# Exploring an antibody interface with a PilZ domain-containing protein

A loop proline stands out on this target, a PilZ domain-containing protein: in the starting antibody Fv, aromatic rings from both chains gather around it. All structures and outcomes here are computed predictions, untested by experiment.

Target: MRSGSQKKRFHRRYPTTGRFSGSQLPLHPSQPKSRAIEGKVRDISDGGFCVIAPHAPETSGLLQGRLLFPRMPAQIPTLVQVRWVEHAPSGPNYRIGLQYVI

Starting Fv: VH: QVQLVQSGAEVKKPGSSVKVSCKASGYTFTNAHISWVRQAPGQGLEYLGYIDPSVGYINYNDKFKGRVTITADKSTSTAYMELSSLRSEDTAVYYCARLVFTIDGESDFVWGQGTMVTVSS VL: DVVMTQSPLSLPVTLGQPASISCRSSQSLLDFFEDNQLYWFQQRPGQSPRRLIYKASNRASGVPDRFSGSGSGTDFTLKISRVEAEDVGVYYCMQAVHLPFTFGQGTKLEIK

Structure prediction before any mutation:
Amino acid sequence: MRSGSQKKRFHRRYPTTGRFSGSQLPLHPSQPKSRAIEGKVRDISDGGFCVIAPHAPETSGLLQGRLLFPRMPAQIPTLVQVRWVEHAPSGPNYRIGLQYVI
Amino acid sequence: QVQLVQSGAEVKKPGSSVKVSCKASGYTFTNAHISWVRQAPGQGLEYLGYIDPSVGYINYNDKFKGRVTITADKSTSTAYMELSSLRSEDTAVYYCARLVFTIDGESDFVWGQGTMVTVSS
Amino acid sequence: DVVMTQSPLSLPVTLGQPASISCRSSQSLLDFFEDNQLYWFQQRPGQSPRRLIYKASNRASGVPDRFSGSGSGTDFTLKISRVEAEDVGVYYCMQAVHLPFTFGQGTKLEIK
């Protein structure tokens, strides 16, 4: 027995071709610089966005970075807080939830 | 200048366990994955699993289900692989490798020197 | 598991001649980022593997330009334009898009 499906009228997403590049802000001045987090942007909303990336930031950290969209000459600076990190369903990738601070 | 230095060769009896260490230097330990790969004499390469020290995520190859344990100690920049219930077919060189995956840059794969584990009789 | 098939498994070559090694995967190696996660390693006798090619076609730092990689999806090739004595060893392809990571069987390159 199969249940039917229902359509939703409000499934609008931002372009999936957006990119994010950001660095985790160090807690102490003597700490070595962390690797930049680079990934594809997904699920952009008023409060933040999700990034798919091959490397994960430390949890609860702040990232200072830039959003890049195709055909735009300018990068959009952003400061975000890491809200969650989870392993993506396939491959050595992560889904990273980021919340705007500014 | 990135180096992975592994612990020395081991001779083990069947049914025992072995724990191989992999000391990393020349980079920030949490910026890369550490993978474990083995090579039986005269054979090809076989993936065991990896650890991401930044978040503690571990992937295991299901072929070794329940026999492999991978850990890392951030304070010493050292990864470990333990193989339990050893059998003669576990005789191999065990490698650790630093894996860096990038989107726009060079992905990097640096291998340790290998650790020979011999499981005898 | 993704099966990686190399051919030939044994490759005798005359010094200075070209060599070509094929690697075929049972599934596409194109990842979410539209990169082919196919890697080539060289293992000289008695040594650890060393990097040659990343993402199907990019030479790793320090690798001579006589090495080149090509291919996309499921079919990949490593070429050596002019084989030198130091190129003796076993060559492996590896996929890094599907877990577990898997290797080809290896191709042993020997000088005739």
């Amino acid at each position: 027995m199969r249940s039917g499906s229902q359509k939703k009228r409000f499934h609008r997403r931002y372009p999936t071709t957006g990119r994010f590049s950001g660095s985790q802000l160090p807690l102490h001045p003597s700490q070595p610089k962390s690797r930049a987090i680079e990934g594809k942007v997904r699920d952009i909303s008023d409060g933040g966005f999700c990034v798919i990336a091959p490397h994960a930031p430390e949890t609860s950290g702040l990232l200072q970075g830039r959003l890049l969209f195709p055909r735009m000459p300018a990068q959009i600076p952003t400061l975000v807080q890491v809200r969650w990190v989870e392993h993506a369903p396939s491959g050595p990738n992560y889904r990273i939830g980021l919340q705007y601070v500014i | 200048q990135v180096q992975l230095v592994q612990s020395g060769a081991e001779v083990k009896k069947p049914g025992s366990s072995v724990k191989v260490s992999c000391k990393a230097s020349g980079y920030t330990f949490t910026n890369a994955h550490i993978s474990w790969v083995r090579q039986a004499p005269g054979q090809g390469l076989e993936y065991l699993g990896y650890i991401d020290p930044s978040v503690g995520y571990i992937n295991y190859n299901d072929k070794f289900k329940g026999r492999v344990t991978i850990t890392a100690d951030k304070s010493t920049s050292t990864a470990y692989m333990e193989l339990s219930s050893l059998r003669s077919e576990d005789t191999a060189v065990y490698y650790c490798a630093r894996l860096v995956f990038t989107i726009d840059g060079e992905s990097d794969f640096v291998w340790g020197q290998g650790t020979m584990v011999t499981v005898s009789s | 598991d993704v099966v990686m098939t190399q051919s030939p498994l044994s490759l005798p070559v005359t010094l200075g001649q070209p060599a070509s090694i094929s690697c075929r995967s049972s599934q596409s190696l194109l990842d979410f980022f539209e990169d082919n996660q196919l890697y080539w390693f060289q293992q000289r006798p008695g040594q650890s593997p060393r990097r040659l090619i990343y993402k199907a076609s990019n030479r790793a730092s320090g690798v001579p330009d006589r090495f080149s990689g090509s291919g996309s999806g499921t079919d990949f090739t490593l070429k050596i334009s002019r084989v030198e004595a130091e190129d003796v060893g076993v060559y492996y392809c590896m996929q890094a898009v599907h877990l577990p990571f898997t290797f080809g069987q290896g191709t042993k390159l020997e000088i005739k």

Antibody residues carry H: (heavy) or L: (light), target residues have no prefix, and numbering is sequential along each chain. Each variant is built from and compared with the best design so far, called the reference.

## 1. H:Y57R

H:Tyr57, in CDR-H2, rests against His87. With arginine here, predicted binding is essentially unchanged, and tyrosine stays. Arginine hydrogen-bonds to His87 and the Gly91 and Pro92 backbone, but H:Tyr50 loses its packing against Pro92, perhaps offsetting the gain.

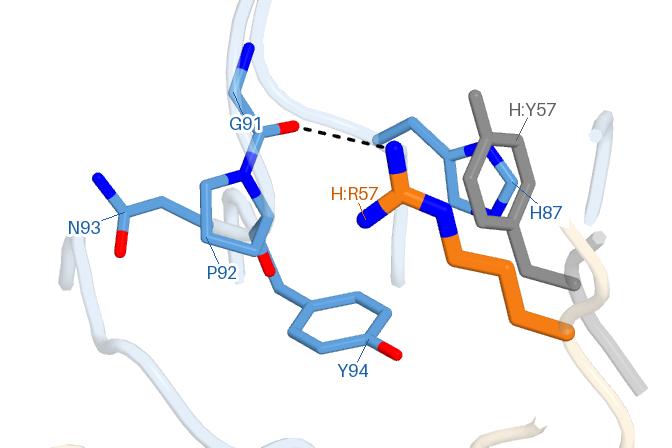
H:Y57R, with the old side chain gray, the new one orange, and target His87, Gly91, Pro92, Asn93 and Tyr94 blue. The close-ups each come from a single predicted structure, whose polar contacts are dashed; the text counts only contacts that most of the models share.

## 2. H:Y50T, H:I103Q and H:D104Y

H:Tyr50 contacts Pro92, H:Ile103 lies against Gly39 and Pro54, and H:Asp104 forms a salt bridge with Arg19. This variant is predicted to bind far worse and is dropped. It cannot be placed reliably on the target. Losing nonpolar packing and a charge pair together could explain that, though no single change can be blamed.

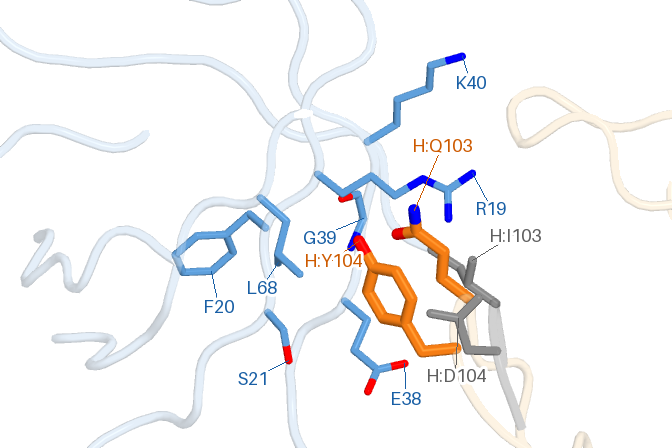
H:I103Q and H:D104Y near Arg19, Glu38, Gly39 and Lys40.

## 3. L:V97A

L:Val97, in CDR-L3, only grazes Gly91. Alanine is predicted to stabilize the complex and enters the reference. It merely brushes Ser90 and Gly91, so the contacts do not explain the gain.

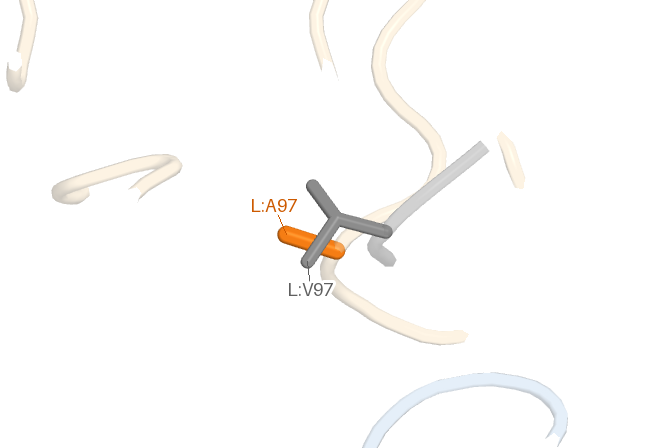
L:V97A, with no target residue near enough to draw.

## 4. L:E34D

L:Glu34, in CDR-L1, forms a salt bridge with Lys40. Shortening it leaves predicted binding about the same, so glutamate remains. Aspartate hardly reaches Lys40, suggesting that this bridge contributes little.

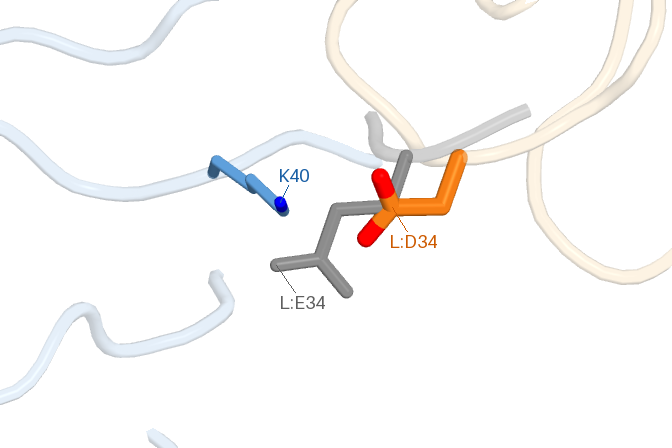
L:E34D beside Lys40.

## 5. H:V55W

H:Val55, in CDR-H2, nestles against Ala56 and Tyr94. Tryptophan is predicted to destabilize the complex greatly and is rejected. No dependable binding arrangement emerges, plausibly because the indole ring is too large for the space valine occupies.

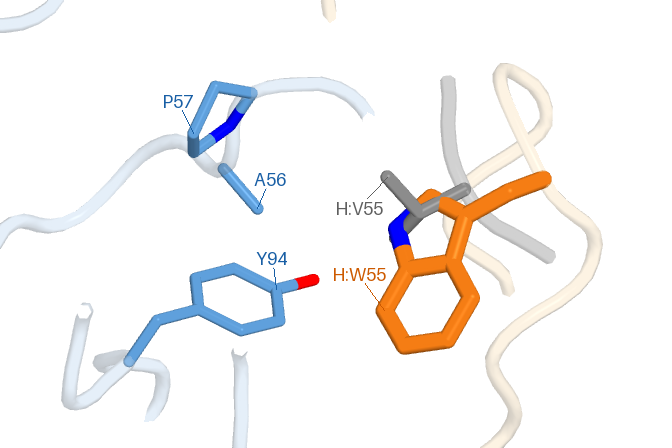
H:V55W laid onto the earlier design's pose, with Ala56, Pro57 and Tyr94.

## 6. H:N31S, H:F101Q and L:F33Y

H:Asn31 skims Arg35 and His55. H:Phe101 contacts Pro92 and hydrogen-bonds through its backbone to His55, while L:Phe33 lies against Lys40, Ile52, Ala53 and Asn93. Predicted binding is reduced, and the reference stands.

L:Tyr33 adds hydrogen bonds, including to Asn93 and the Ala53 backbone, but H:Gln101 makes only faint contact, as does H:Ser31. Losing the H:Phe101 ring may outweigh the new bonds, although the changes are not tested separately.

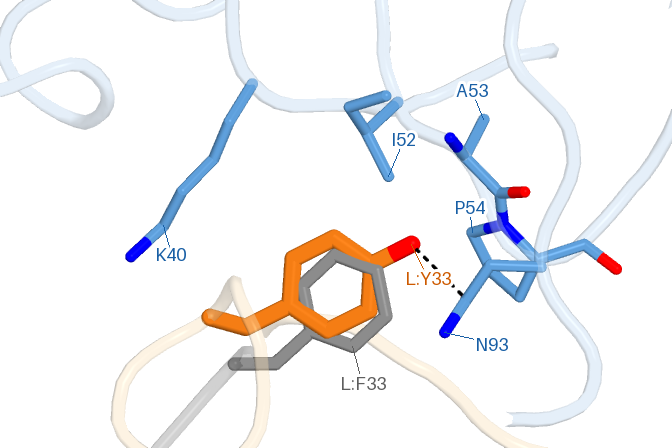
L:F33Y among Lys40, Ile52, Ala53, Pro54 and Asn93.

## 7. L:F101W

L:Phe101, in CDR-L3, sits against Pro92. The tryptophan variant is predicted to bind worse and is set aside. Its ring still meets Pro92, but H:Tyr50 loses that contact, L:Phe32 loses its backbone bond to Lys40, and L:Phe33 leaves Asn93. The extra bulk probably disturbs the surrounding fit.

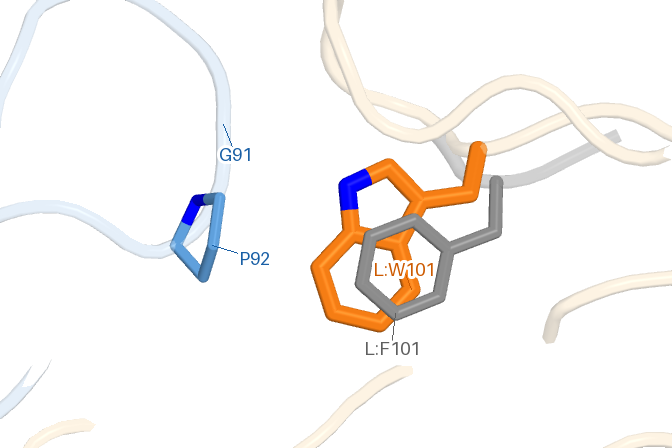
L:F101W next to Gly91 and Pro92.

## 8. H:N31E

H:Asn31, in CDR-H1, lightly touches Arg35 and His55. Glutamate has little effect on predicted binding and is not kept. Its backbone hydrogen-bonds to Arg35, but no salt bridge appears, and H:Val55 loses contact with Ala56. The added charge seems to go unused.

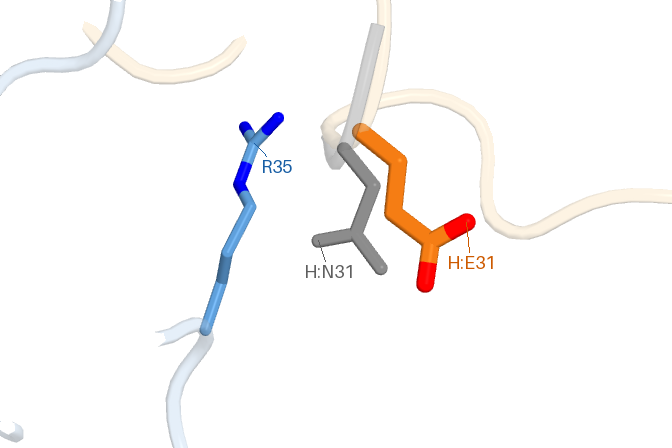
H:N31E beside Arg35.

## 9. H:S54R

H:Ser54, in CDR-H2, just reaches Ala56. Predicted binding is improved with arginine, and this variant becomes the reference. H:Arg54 hydrogen-bonds to the Ala56 backbone and lies along Pro57 and Glu58, while H:Asn31 gains contacts with Ser34 and Arg35. Longer reach probably helps, and positive charge may suit Glu58, although no salt bridge is seen.

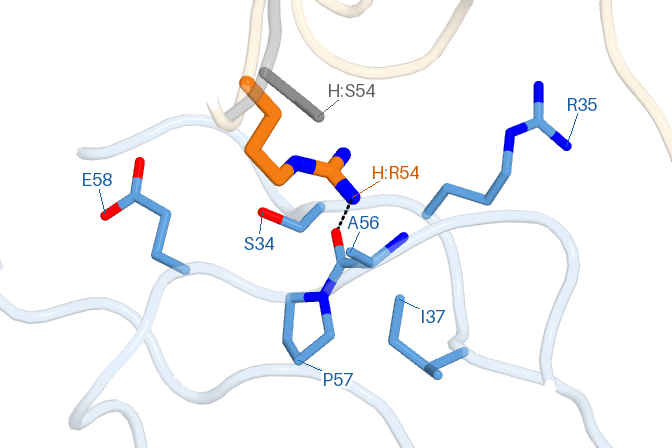
H:S54R with Ser34, Arg35, Ala56, Pro57 and Glu58.

## 10. H:H33Y

H:His33, in CDR-H1, leans on His55. The tyrosine variant is predicted to bind about equally well, so the reference holds. Tyrosine hydrogen-bonds to the Pro54 and Pro92 backbone and contacts His55 and Tyr94, while L:Phe33 loses Asn93. The new bonds may only repay the cost of taking polar groups out of water.

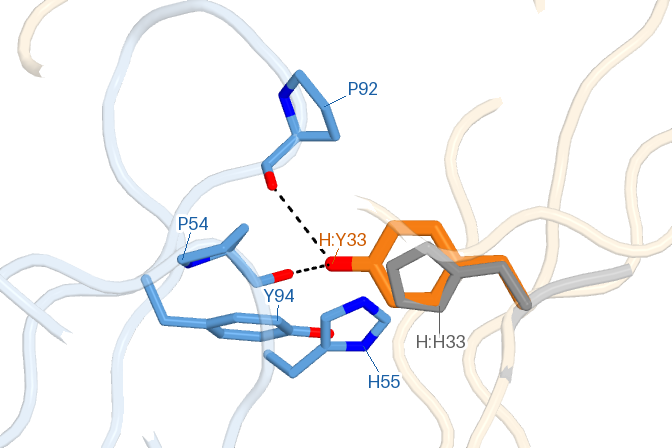
H:H33Y amid Pro54, His55, Pro92 and Tyr94.

## 11. H:H33G, H:R54E and L:L99G

H:His33 contacts His55, H:Arg54 spans Ala56 to Glu58, and L:Leu99 covers Gly91. Together these changes are predicted to destabilize the complex severely, and none is kept. The binding position becomes uncertain. The glycines remove packing surface and glutamate may repel Glu58, but their separate effects are unknown.

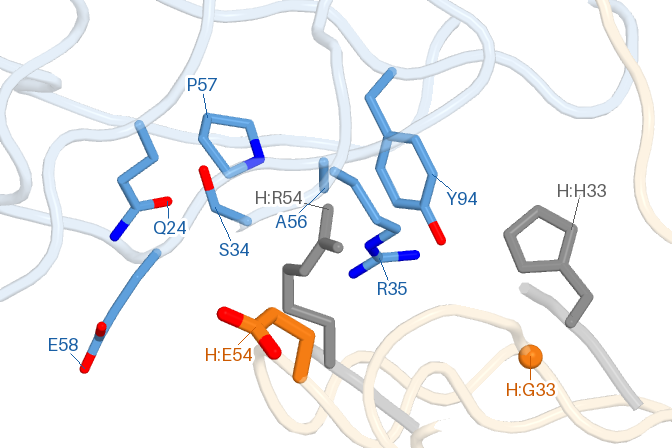
H:R54E and H:H33G with Arg35, Ala56, Pro57, Glu58 and Tyr94.

## 12. H:H33Y, H:Y57R and L:L99G

In the reference, H:His33 meets His55, H:Tyr57 meets His87, and L:Leu99 meets Gly91. This combination is predicted to bind worse and is discarded. The new tyrosine and arginine both hydrogen-bond to the target, whereas L:Gly99 makes no lasting contact. Each heavy-chain change was neutral alone, which points to the missing leucine without proving it responsible.

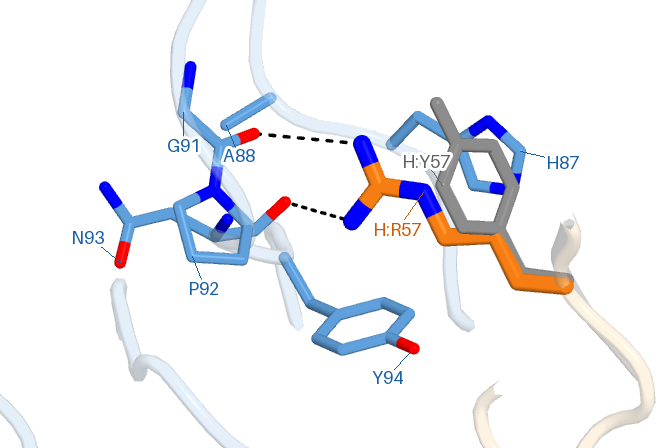
H:Y57R near His87, Gly91, Pro92, Asn93 and Tyr94.

## 13. H:H33Y, L:F32Y and L:D35N

H:His33 touches His55. In CDR-L1, L:Phe32 contacts Ile52 and bonds through its backbone to Lys40, while L:Asp35 has no consistent target partner. The changes are predicted to stabilize the complex, and all three join the reference.

H:Tyr33 again bonds to the Pro54 and Pro92 backbone. L:Tyr32 packs against Lys40 and Ile52 without the earlier backbone bond, and L:Asn35 remains unengaged. Since H:H33Y alone was neutral, the gain seems to need at least one light-chain change, but the contacts do not reveal which.

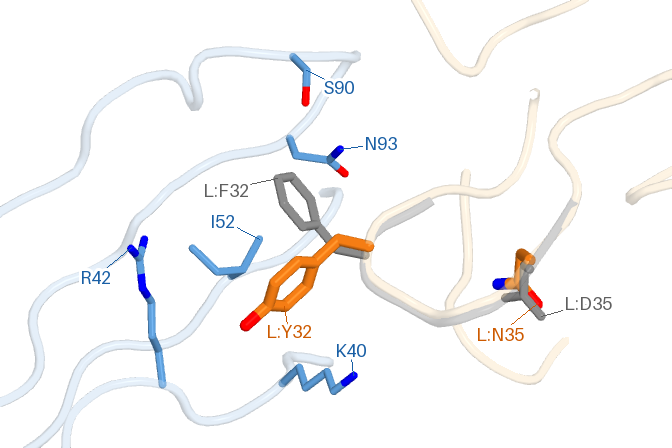
L:F32Y and L:D35N with Lys40, Arg42, Ile52, Ser90 and Asn93.

## 14. H:D52W

H:Asp52, in CDR-H2, hydrogen-bonds to Tyr94. Predicted binding is sharply reduced with tryptophan, so aspartate stays. The new residue reaches His55 and Ala56 but gives up the Tyr94 bond, while H:Tyr33 and H:Arg54 lose their bonds to the Pro92 and Ala56 backbone, respectively. Its bulk likely pushes these neighbors out of place.

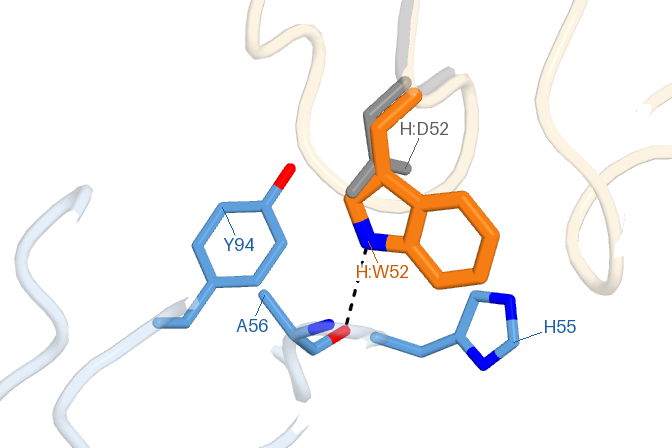
H:D52W beside His55, Ala56 and Tyr94.

## 15. H:R98Y

H:Arg98, in CDR-H3, sits near the similarly charged Arg35. Tyrosine leaves predicted binding practically unchanged and is not adopted. It removes the charge but scarcely contacts Arg35, suggesting that any repulsion was mild.

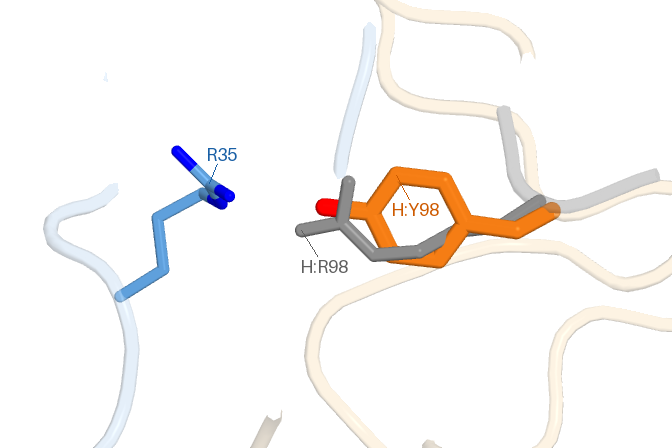
H:R98Y near Arg35.

## 16. H:I103L, L:F33P and L:A96I

H:Ile103 lies against Glu38, Gly39 and Pro54. L:Phe33 covers Lys40, Ile52, Ala53 and Pro54, and L:Ala96 grazes Pro92. The variant is predicted to bind much worse, leaving the reference in place.

H:Leu103 loses Pro54, L:Pro33 has no persistent target contact, and L:Ile96 makes only glancing ones. Loss of the aromatic ring is a plausible cause, though it is not isolated.

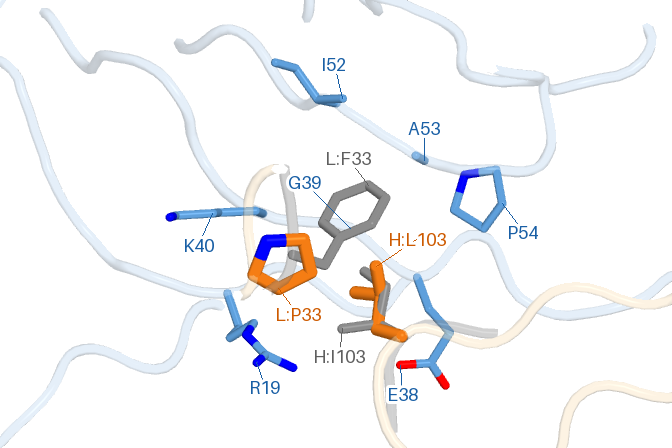
H:I103L and L:F33P with Glu38, Gly39, Lys40, Ile52, Ala53 and Pro54.

## The best design and what the target wants

Variant 13 is the best overall. It carries H:H33Y, H:S54R, L:F32Y, L:D35N and L:V97A, and is predicted to bind far better than the starting Fv.

Final Fv: VH: QVQLVQSGAEVKKPGSSVKVSCKASGYTFTNAYISWVRQAPGQGLEYLGYIDPRVGYINYNDKFKGRVTITADKSTSTAYMELSSLRSEDTAVYYCARLVFTIDGESDFVWGQGTMVTVSS VL: DVVMTQSPLSLPVTLGQPASISCRSSQSLLDYFENNQLYWFQQRPGQSPRRLIYKASNRASGVPDRFSGSGSGTDFTLKISRVEAEDVGVYYCMQAAHLPFTFGQGTKLEIK

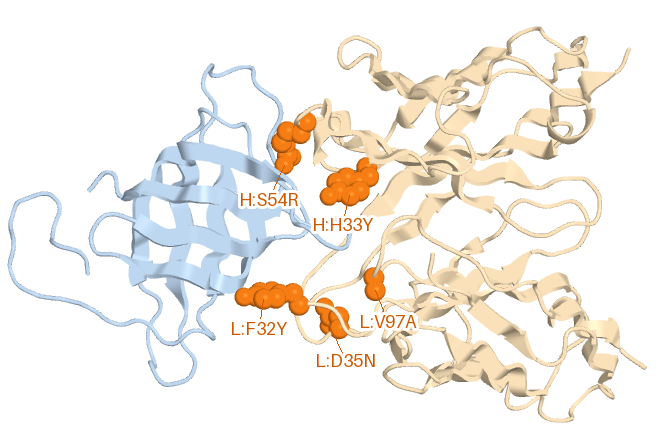
The whole final complex, with the target pale blue, the binder pale orange, and side chains that differ from the start as orange spheres.

The predictions favor aromatic rings around Pro92, supplied by H:Tyr33, H:Tyr50, H:Phe101 and L:Phe101, with L:Leu99 against Gly91. They also favor packing from L:Tyr32, L:Phe33 and H:Ile103 across Glu38 to Lys40 and Ile52 to Pro54, with acidic H:Asp104 facing Arg19. Much of this evidence comes from combined changes.

Single changes support a small hydrogen-bonding residue at H:52, long, positive arginine at H:54, compact valine at H:55 and alanine at L:97. The predictions argue against tryptophan at H:52, H:55 or L:101, and against stripping several packing side chains at once. Extra hydrogen bonds alone do not reliably improve predicted binding, so a new contact should be weighed against what its neighbors lose.